# Editing a minibinder against a bacterial integron cassette protein

The starting design is a 91-residue minibinder that meets its target, a bacterial integron cassette protein, with helix 3, helix 4 and the loop between them.

Target sequence: MKSLKNGKNISRPEITNISEHGFWILLDKKEYFLPFAKYPWFKDAKISSLIKVKLLHGHHLHWPELDVDLTIEILDNPEKYPLNYS

Starting design: SKRVVREMFEEAIEELKGDEDFEKFANETLKKVESMDDIKEMIKYLKKVRDEAVKPMGKINVLDDLKEVNYYVEAYRVLTYSIEYLEMLLQ

Predicted structure:
Amino acid sequence: MKSLKNGKNISRPEITNISEHGFWILLDKKEYFLPFAKYPWFKDAKISSLIKVKLLHGHHLHWPELDVDLTIEILDNPEKYPLNYS
Amino acid sequence: SKRVVREMFEEAIEELKGDEDFEKFANETLKKVESMDDIKEMIKYLKKVRDEAVKPMGKINVLDDLKEVNYYVEAYRVLTYSIEYLEMLLQ
């Protein structure tokens, strides 16, 4: 309870809308668009798996059922990360 | 209270404006909650509704049917918001 006062864990990420081109995440009153073209592994996900997203350490989105991890920094700076690095 | 829950459901209906099945679902759920006086009973009911409404979400892919997909997403959201609000009132 006490560590939640830091401001790093006061918000929960939330899927708000899904389109054929991607989906929206609401976090800390800011909305992020995640295009399927850039993150194709979400296209074949079950809805239940997609909505179960967690914010770790105040900066790291984790989908436990998909084993996917994305940092908020990537979402804030899409122009810096135009391609996957695998 | 019931007024805050009603506002949450009305906002959800507006978010999916034109989805008559969602509007019917939301209004029926809201009427049932408004007929109750015990906050613990309201929470128990809403959790049951959420469990039943989201069962298909484990079988439907993100792009199978966007209208149906967004129905379940919005139902999950409004039920979760309402449950969390009511749980806060018990603390």

Binder Met57 and Ile60 form backbone hydrogen bonds with target Ile47, while binder Val62 nestles among target Ile18, Phe36, Ala45, Ile47 and Leu50. Along helix 4, binder Arg77 and Glu84 form salt bridges with target Glu14 and Arg12, respectively.

All structures and binding outcomes here are computed predictions, not measurements. Each round edits the best design so far, called the current lead, and is compared with it. Residues belong to the binder unless marked as the target's.

## Round 1: Lys32 to Gln

Problem: What does glutamine in place of Lys32 do in helix 2?

Solution: The design ranks about the same, so the current lead stays. Neither side chain steadily contacts the target, although Ile60 loses its packing against target Ile47.

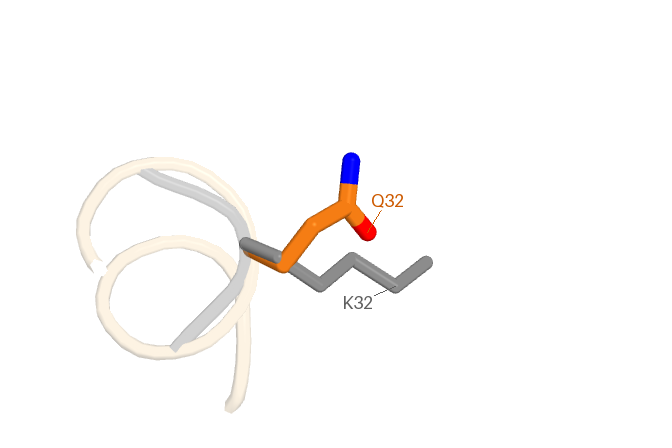
Glutamine (orange) in place of Lys32 (gray), with no target residue (otherwise blue) near enough to draw. In every panel, a dashed line is a polar contact in that particular model; only those that persist from model to model count as bonds in the text.

## Round 2: Ile60 to Trp, Leu66 to Val

Problem: How do tryptophan in place of loop residue Ile60 and valine in place of Leu66, in helix 4, fare?

Solution: They rank far worse. Ile60 lay against target Ile47, and Leu66 against target Ile18, Ser19 and Glu20. The variant cannot be placed reliably, so its contacts offer no explanation.

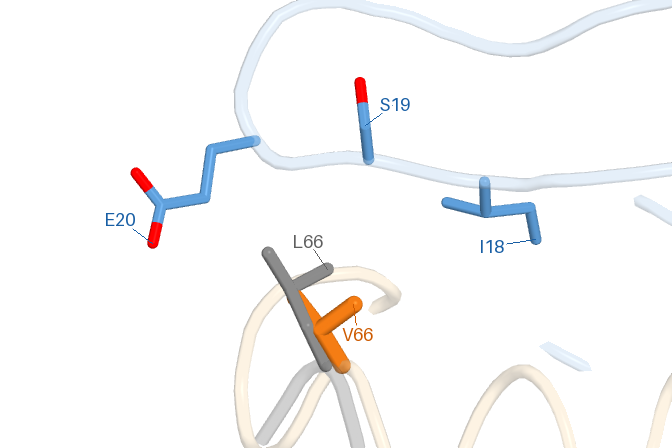
Valine in place of Leu66, beside target Ile18, Ser19 and Glu20.

## Round 3: Tyr81 to Arg

Problem: What follows from arginine in place of Tyr81, in helix 4?

Solution: The design ranks far better and becomes the current lead. A hydrogen bond to target Glu14 becomes a salt bridge, suggesting that this acidic residue favors a positive partner. Val73 also gains contact with target Ile15, Thr16 and Ile18.

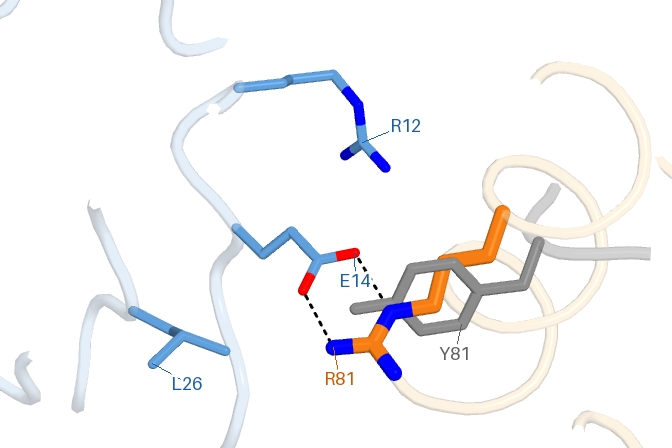
Arginine in place of Tyr81, with target Arg12, Glu14 and Leu26.

## Round 4: Asn70 to Met, Thr80 to Asp

Problem: How does helix 4 take methionine in place of Asn70 and aspartate in place of Thr80?

Solution: By the model, binding is far less likely. Position 80 turns its contact with target Arg12 into a salt bridge. Met70 touches target Asn17 and Ile18 but loses asparagine's hydrogen bond to the latter's backbone, a possible cost that is not tested separately.

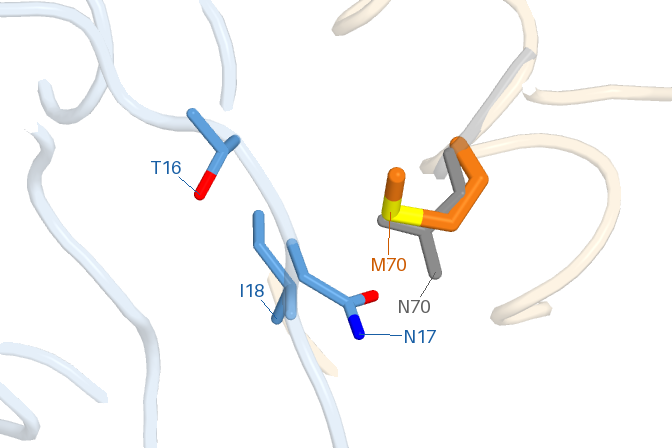
Methionine in place of Asn70, near target Thr16, Asn17 and Ile18.

## Round 5: Gly58 to Tyr

Problem: What happens with tyrosine in place of Gly58, in helix 3?

Solution: It ranks worse. Glycine only grazed target Lys46 and Ser48. Tyrosine rests against that serine, but Met57 loses its backbone hydrogen bond with target Ile47, so the added bulk may displace its neighbors.

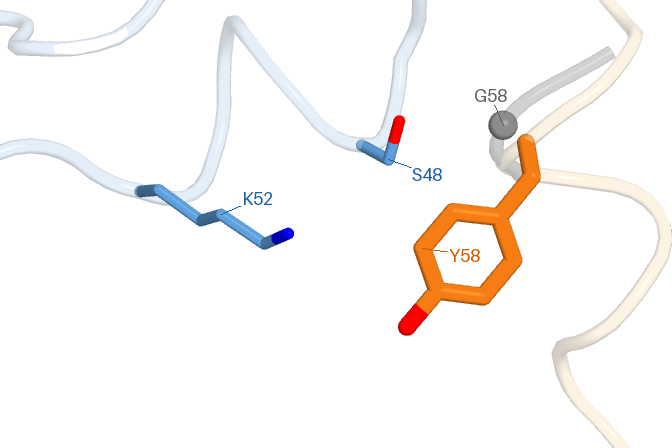
Tyrosine in place of Gly58, with target Ser48 and Lys52.

## Round 6: Thr80 to Ile, Arg81 to Lys

Problem: Where do isoleucine in place of Thr80 and lysine in place of Arg81 leave the design?

Solution: It is less likely to bind, by the model. Ile80 gives up threonine's contact with target Arg12, and Lys81 merely brushes target Glu14, losing the salt bridge. Lysine keeps the charge but may lack arginine's reach; either edit could be responsible.

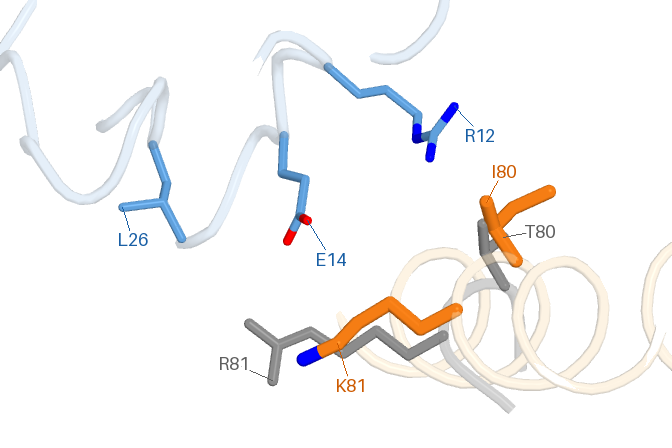
Isoleucine and lysine in place of Thr80 and Arg81, near target Arg12, Glu14 and Leu26.

## Round 7: Val69 to Met

Problem: How does methionine in place of Val69, in helix 4, compare?

Solution: It ranks far worse. Both side chains touch target Ile18 and Ile47, but Val62, Val73 and Thr80 each lose some packing. The longer chain may wedge the surfaces apart.

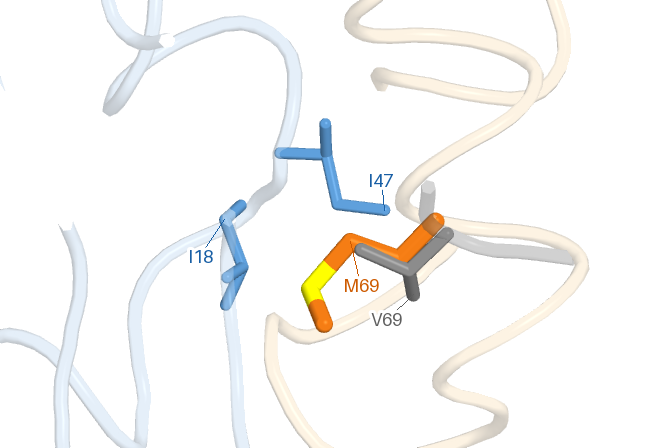
Methionine in place of Val69, beside target Ile18 and Ile47.

## Round 8: Val69 to Arg

Problem: What about arginine in place of Val69?

Solution: The model makes binding far less likely. Arginine still meets target Ile18 and Ile47, while Leu66 loses the former. Together with methionine's result, this suggests a space suited to a compact hydrophobic residue.

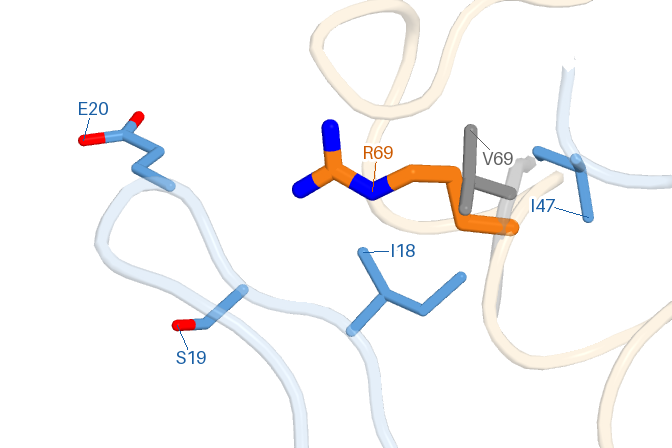
Arginine in place of Val69, with target Ile18, Ser19, Glu20 and Ile47.

## Round 9: Val62 to Ile

Problem: How does the loop take isoleucine in place of Val62?

Solution: The design ranks better, and the edit is carried forward. Isoleucine keeps the backbone hydrogen bond with target Ala45 and the contacts with target Ile18, Phe36, Ile47 and Leu50, while its packing shifts from target Ala45 to Lys43. Its extra carbon probably fills this hydrophobic patch more fully. Tyr72 also gains contact with target Ile47.

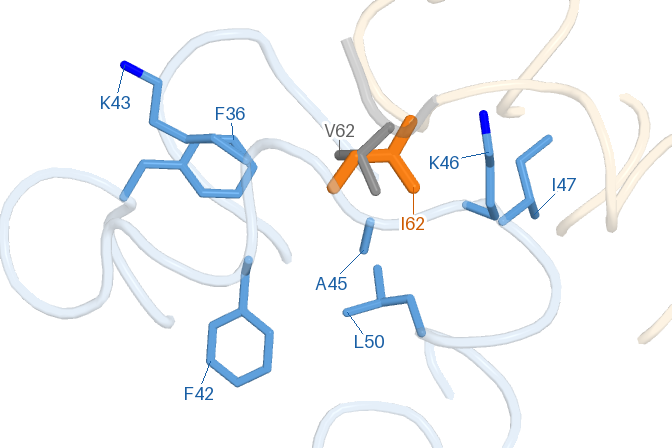
Isoleucine in place of Val62, among target Phe36, Lys43, Ala45, Ile47 and Leu50.

## Round 10: Lys32 to Gln, Lys40 to Arg

Problem: What comes of glutamine in place of Lys32 with arginine in place of Lys40, in helix 3?

Solution: The ranking is essentially unchanged, and neither edit is kept. Neither position has a lasting target contact before or after.

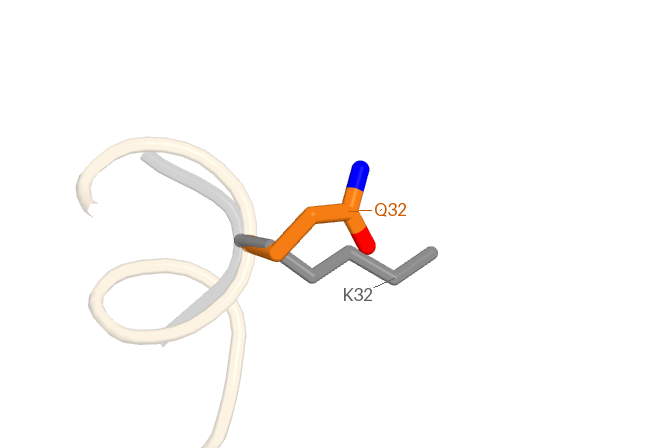
Glutamine in place of Lys32, with no target residue close enough to show.

## Round 11: Ile62 to Lys

Problem: What does lysine in place of Ile62 do?

Solution: Binding becomes far less likely, by the model. Position 62 loses its hydrophobic contacts and its backbone bond with target Ala45. The binder shifts, breaking Met57's hydrogen bonds to target Ile47 and Ser48. The patch probably cannot accommodate a buried charge.

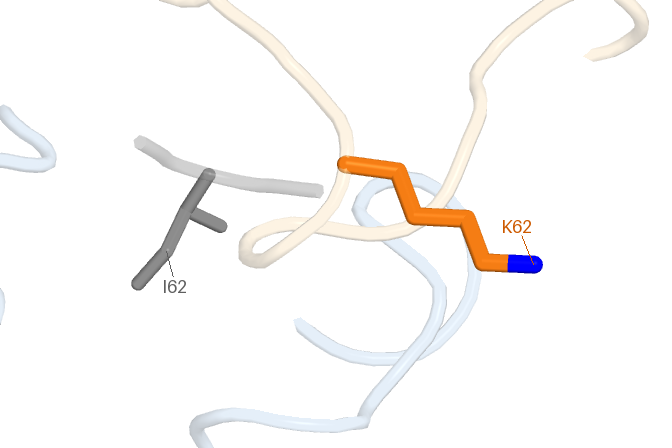
Lysine in place of Ile62, with the old binder laid onto the new pose and no target residue nearby.

## Round 12: Lys40 to Arg, Ala53 to Asp

Problem: How does helix 3 respond to arginine in place of Lys40 and aspartate in place of Ala53?

Solution: The pair ranks worse. Neither position steadily touches the target in either design, so the effect appears indirect. Met57 loses its backbone pairing with target Ile47 and Ser48, while Gly58 picks up bonding to that serine.

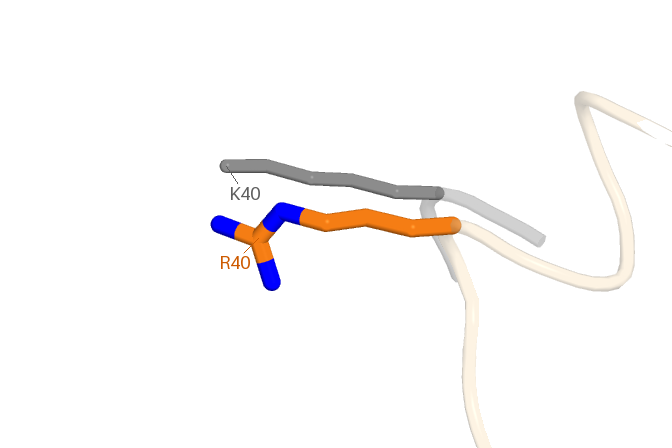
Arginine in place of Lys40, with no target residue within drawing range.

## Round 13: Met57 to Asn

Problem: What is the effect of asparagine in place of Met57, in helix 3?

Solution: Predicted binding is less likely. Methionine lay against target Ile47, Ser48 and Ile51, whereas asparagine holds no steady contact, even through its backbone. A long nonpolar side chain may help seat this segment.

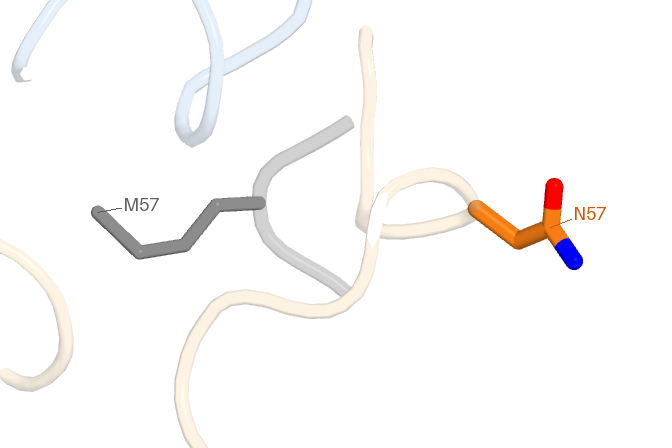
Asparagine in place of Met57, with the old binder overlaid on the new pose and no target residue nearby.

## Round 14: Ile60 to Asn, Glu84 to Arg

Problem: How do asparagine in place of Ile60 and arginine in place of Glu84, in helix 4, fare?

Solution: Together they rank far worse. Asn60 retains the backbone bond and packing with target Ile47, but Arg84 puts a positive charge beside target Arg12, where glutamate made a salt bridge. Repulsion is plausible, though Met57 and Asn61 also lose hydrogen bonds and neither edit is isolated.

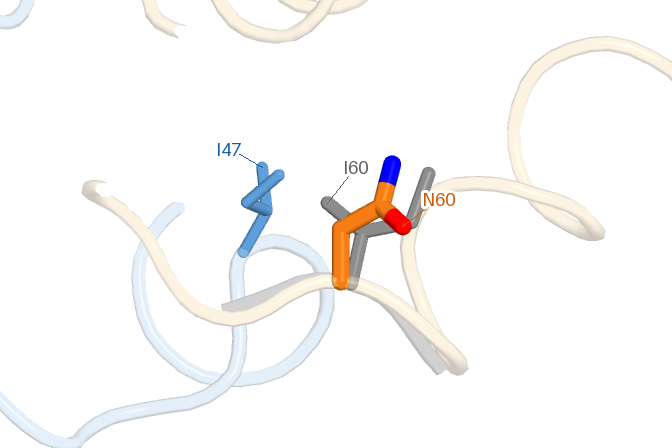
Asparagine in place of Ile60, beside target Ile47.

## Round 15: Tyr72 to Glu

Problem: What follows from glutamate in place of Tyr72, in helix 4?

Solution: The design is far less likely to bind, by the model. Tyrosine leaned on target Ile47, which glutamate hardly reaches, and Met57 loses its backbone bonds. A charged group seems a poor substitute for a ring beside this nonpolar residue.

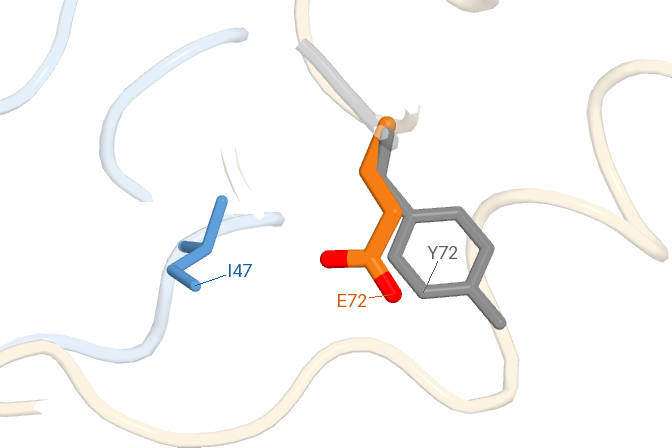
Glutamate in place of Tyr72, near target Ile47.

## Round 16: Lys32 to Gln, Pro56 to Ile

Problem: What comes of glutamine in place of Lys32 with isoleucine in place of Pro56, in helix 3?

Solution: This ranks better, and both edits join the current lead. Neither position steadily contacts the target before or after, and a hydrogen bond to target Ser48 simply passes from Met57 to Gly58, so contacts explain little. Since Gln32 made little difference earlier, removing proline may help the helix settle, but that edit is never tried alone.

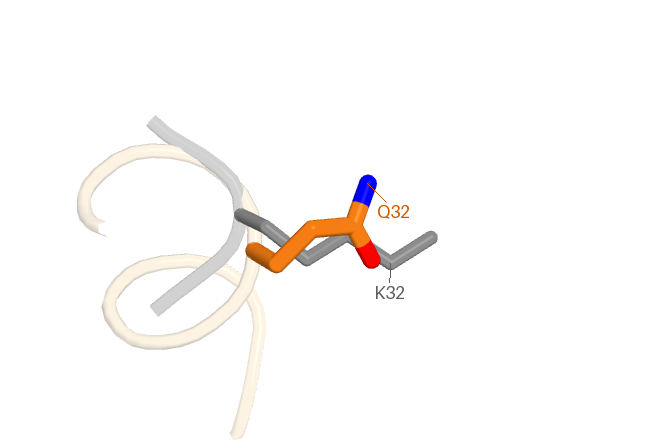
Glutamine in place of Lys32, with no target residue near enough to appear.

## Round 17: Asn70 to Leu, Arg77 to Lys

Problem: Where do leucine in place of Asn70 and lysine in place of Arg77 leave the design?

Solution: It ranks far worse. Leu70 touches target Asn17 and Ile18 but cannot make asparagine's hydrogen bond. Lys77 still meets target Glu14, without arginine's salt bridge or its contact with target Thr16. Either lost polar interaction could matter.

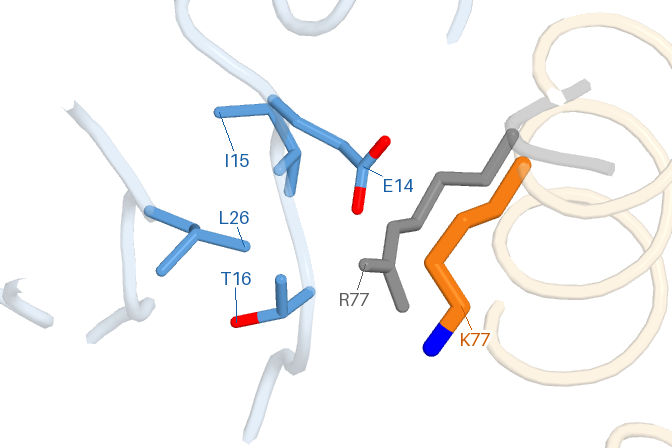
Lysine in place of Arg77, with target Glu14, Ile15, Thr16 and Leu26.

## Round 18: Val73 to Leu

Problem: How does leucine in place of Val73, in helix 4, compare?

Solution: The model rates binding less likely. Leucine keeps target Ile15 and Ile18 and trades target Thr16 for Asn17 and Ile47, while Gly58 loses its bond to target Ser48. The extra reach may disturb the fit elsewhere.

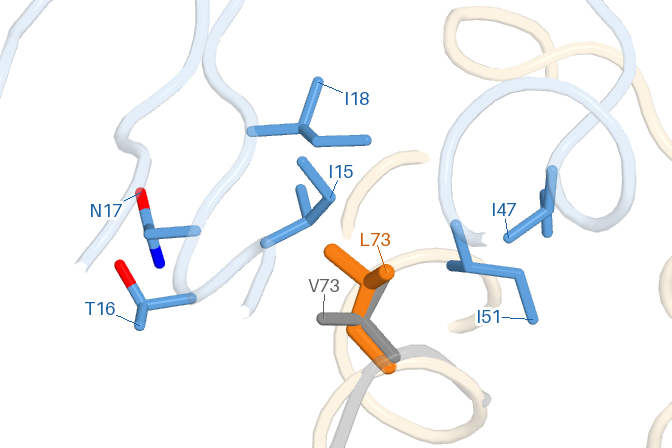
Leucine in place of Val73, among target Ile15, Thr16, Asn17, Ile18 and Ile47.

## Round 19: Leu66 to Tyr

Problem: What happens with tyrosine in place of Leu66?

Solution: The variant ranks far worse. Tyrosine keeps target Ser19 and Glu20 but loses target Ile18, and Met57 and Gly58 lose backbone bonds. The ring may be too bulky to sit as leucine does.

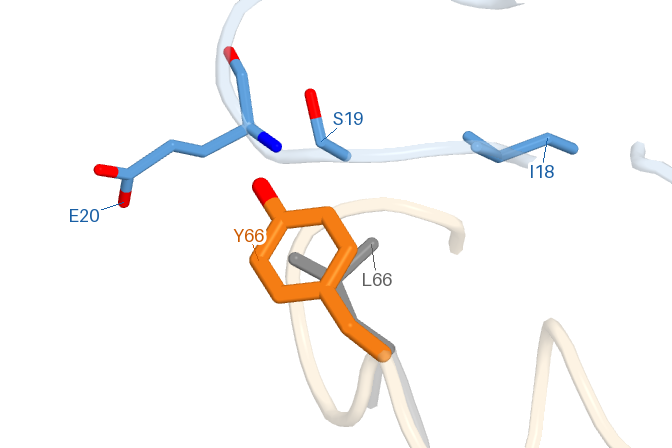
Tyrosine in place of Leu66, beside target Ile18, Ser19 and Glu20.

## The final design and what this target wants

The best design overall comes from round 16 and carries Gln32, Ile56, Ile62 and Arg81. It ranks far better than the start, and its interface is predicted with confidence.

Final design: SKRVVREMFEEAIEELKGDEDFEKFANETLKQVESMDDIKEMIKYLKKVRDEAVKIMGKINILDDLKEVNYYVEAYRVLTRSIEYLEMLLQ

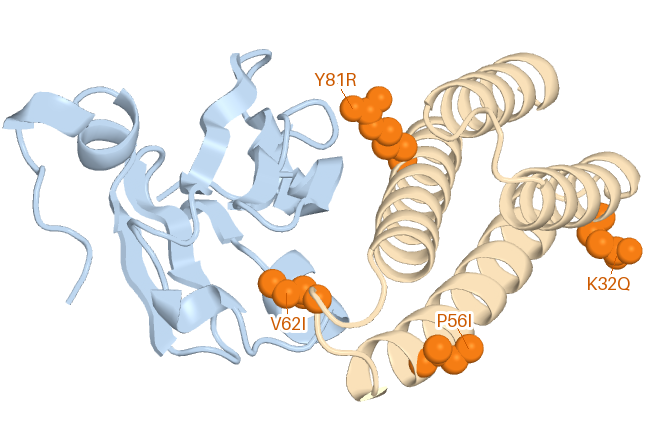
The final complex, with the target pale blue, the binder pale orange and side chains that differ from the start as orange spheres.

The predictions favor closely fitted hydrophobic side chains around target Ile18, Phe36 and Ile47: isoleucine at binder position 62, leucine at 66 and compact valines at 69 and 73. They also favor keeping Met57 and the backbone hydrogen bonds from positions 57 to 62 to target Ala45, Ile47 and Ser48. Tyr72 is preferred to glutamate, although it is not among the final design's steady contacts.

Along the target's strand, the predictions favor matched polar partners: Asn70 for the backbone of target Ile18, Arg77 and Arg81 for target Glu14, and Glu84 for nearby target Arg12. Of these, only Arg81 is supported by a single edit.

By the model, the things to avoid are charge at 62, larger side chains at 58, 66, 69 and 73, a short polar residue at 57 and, less certainly, a positive charge facing target Arg12.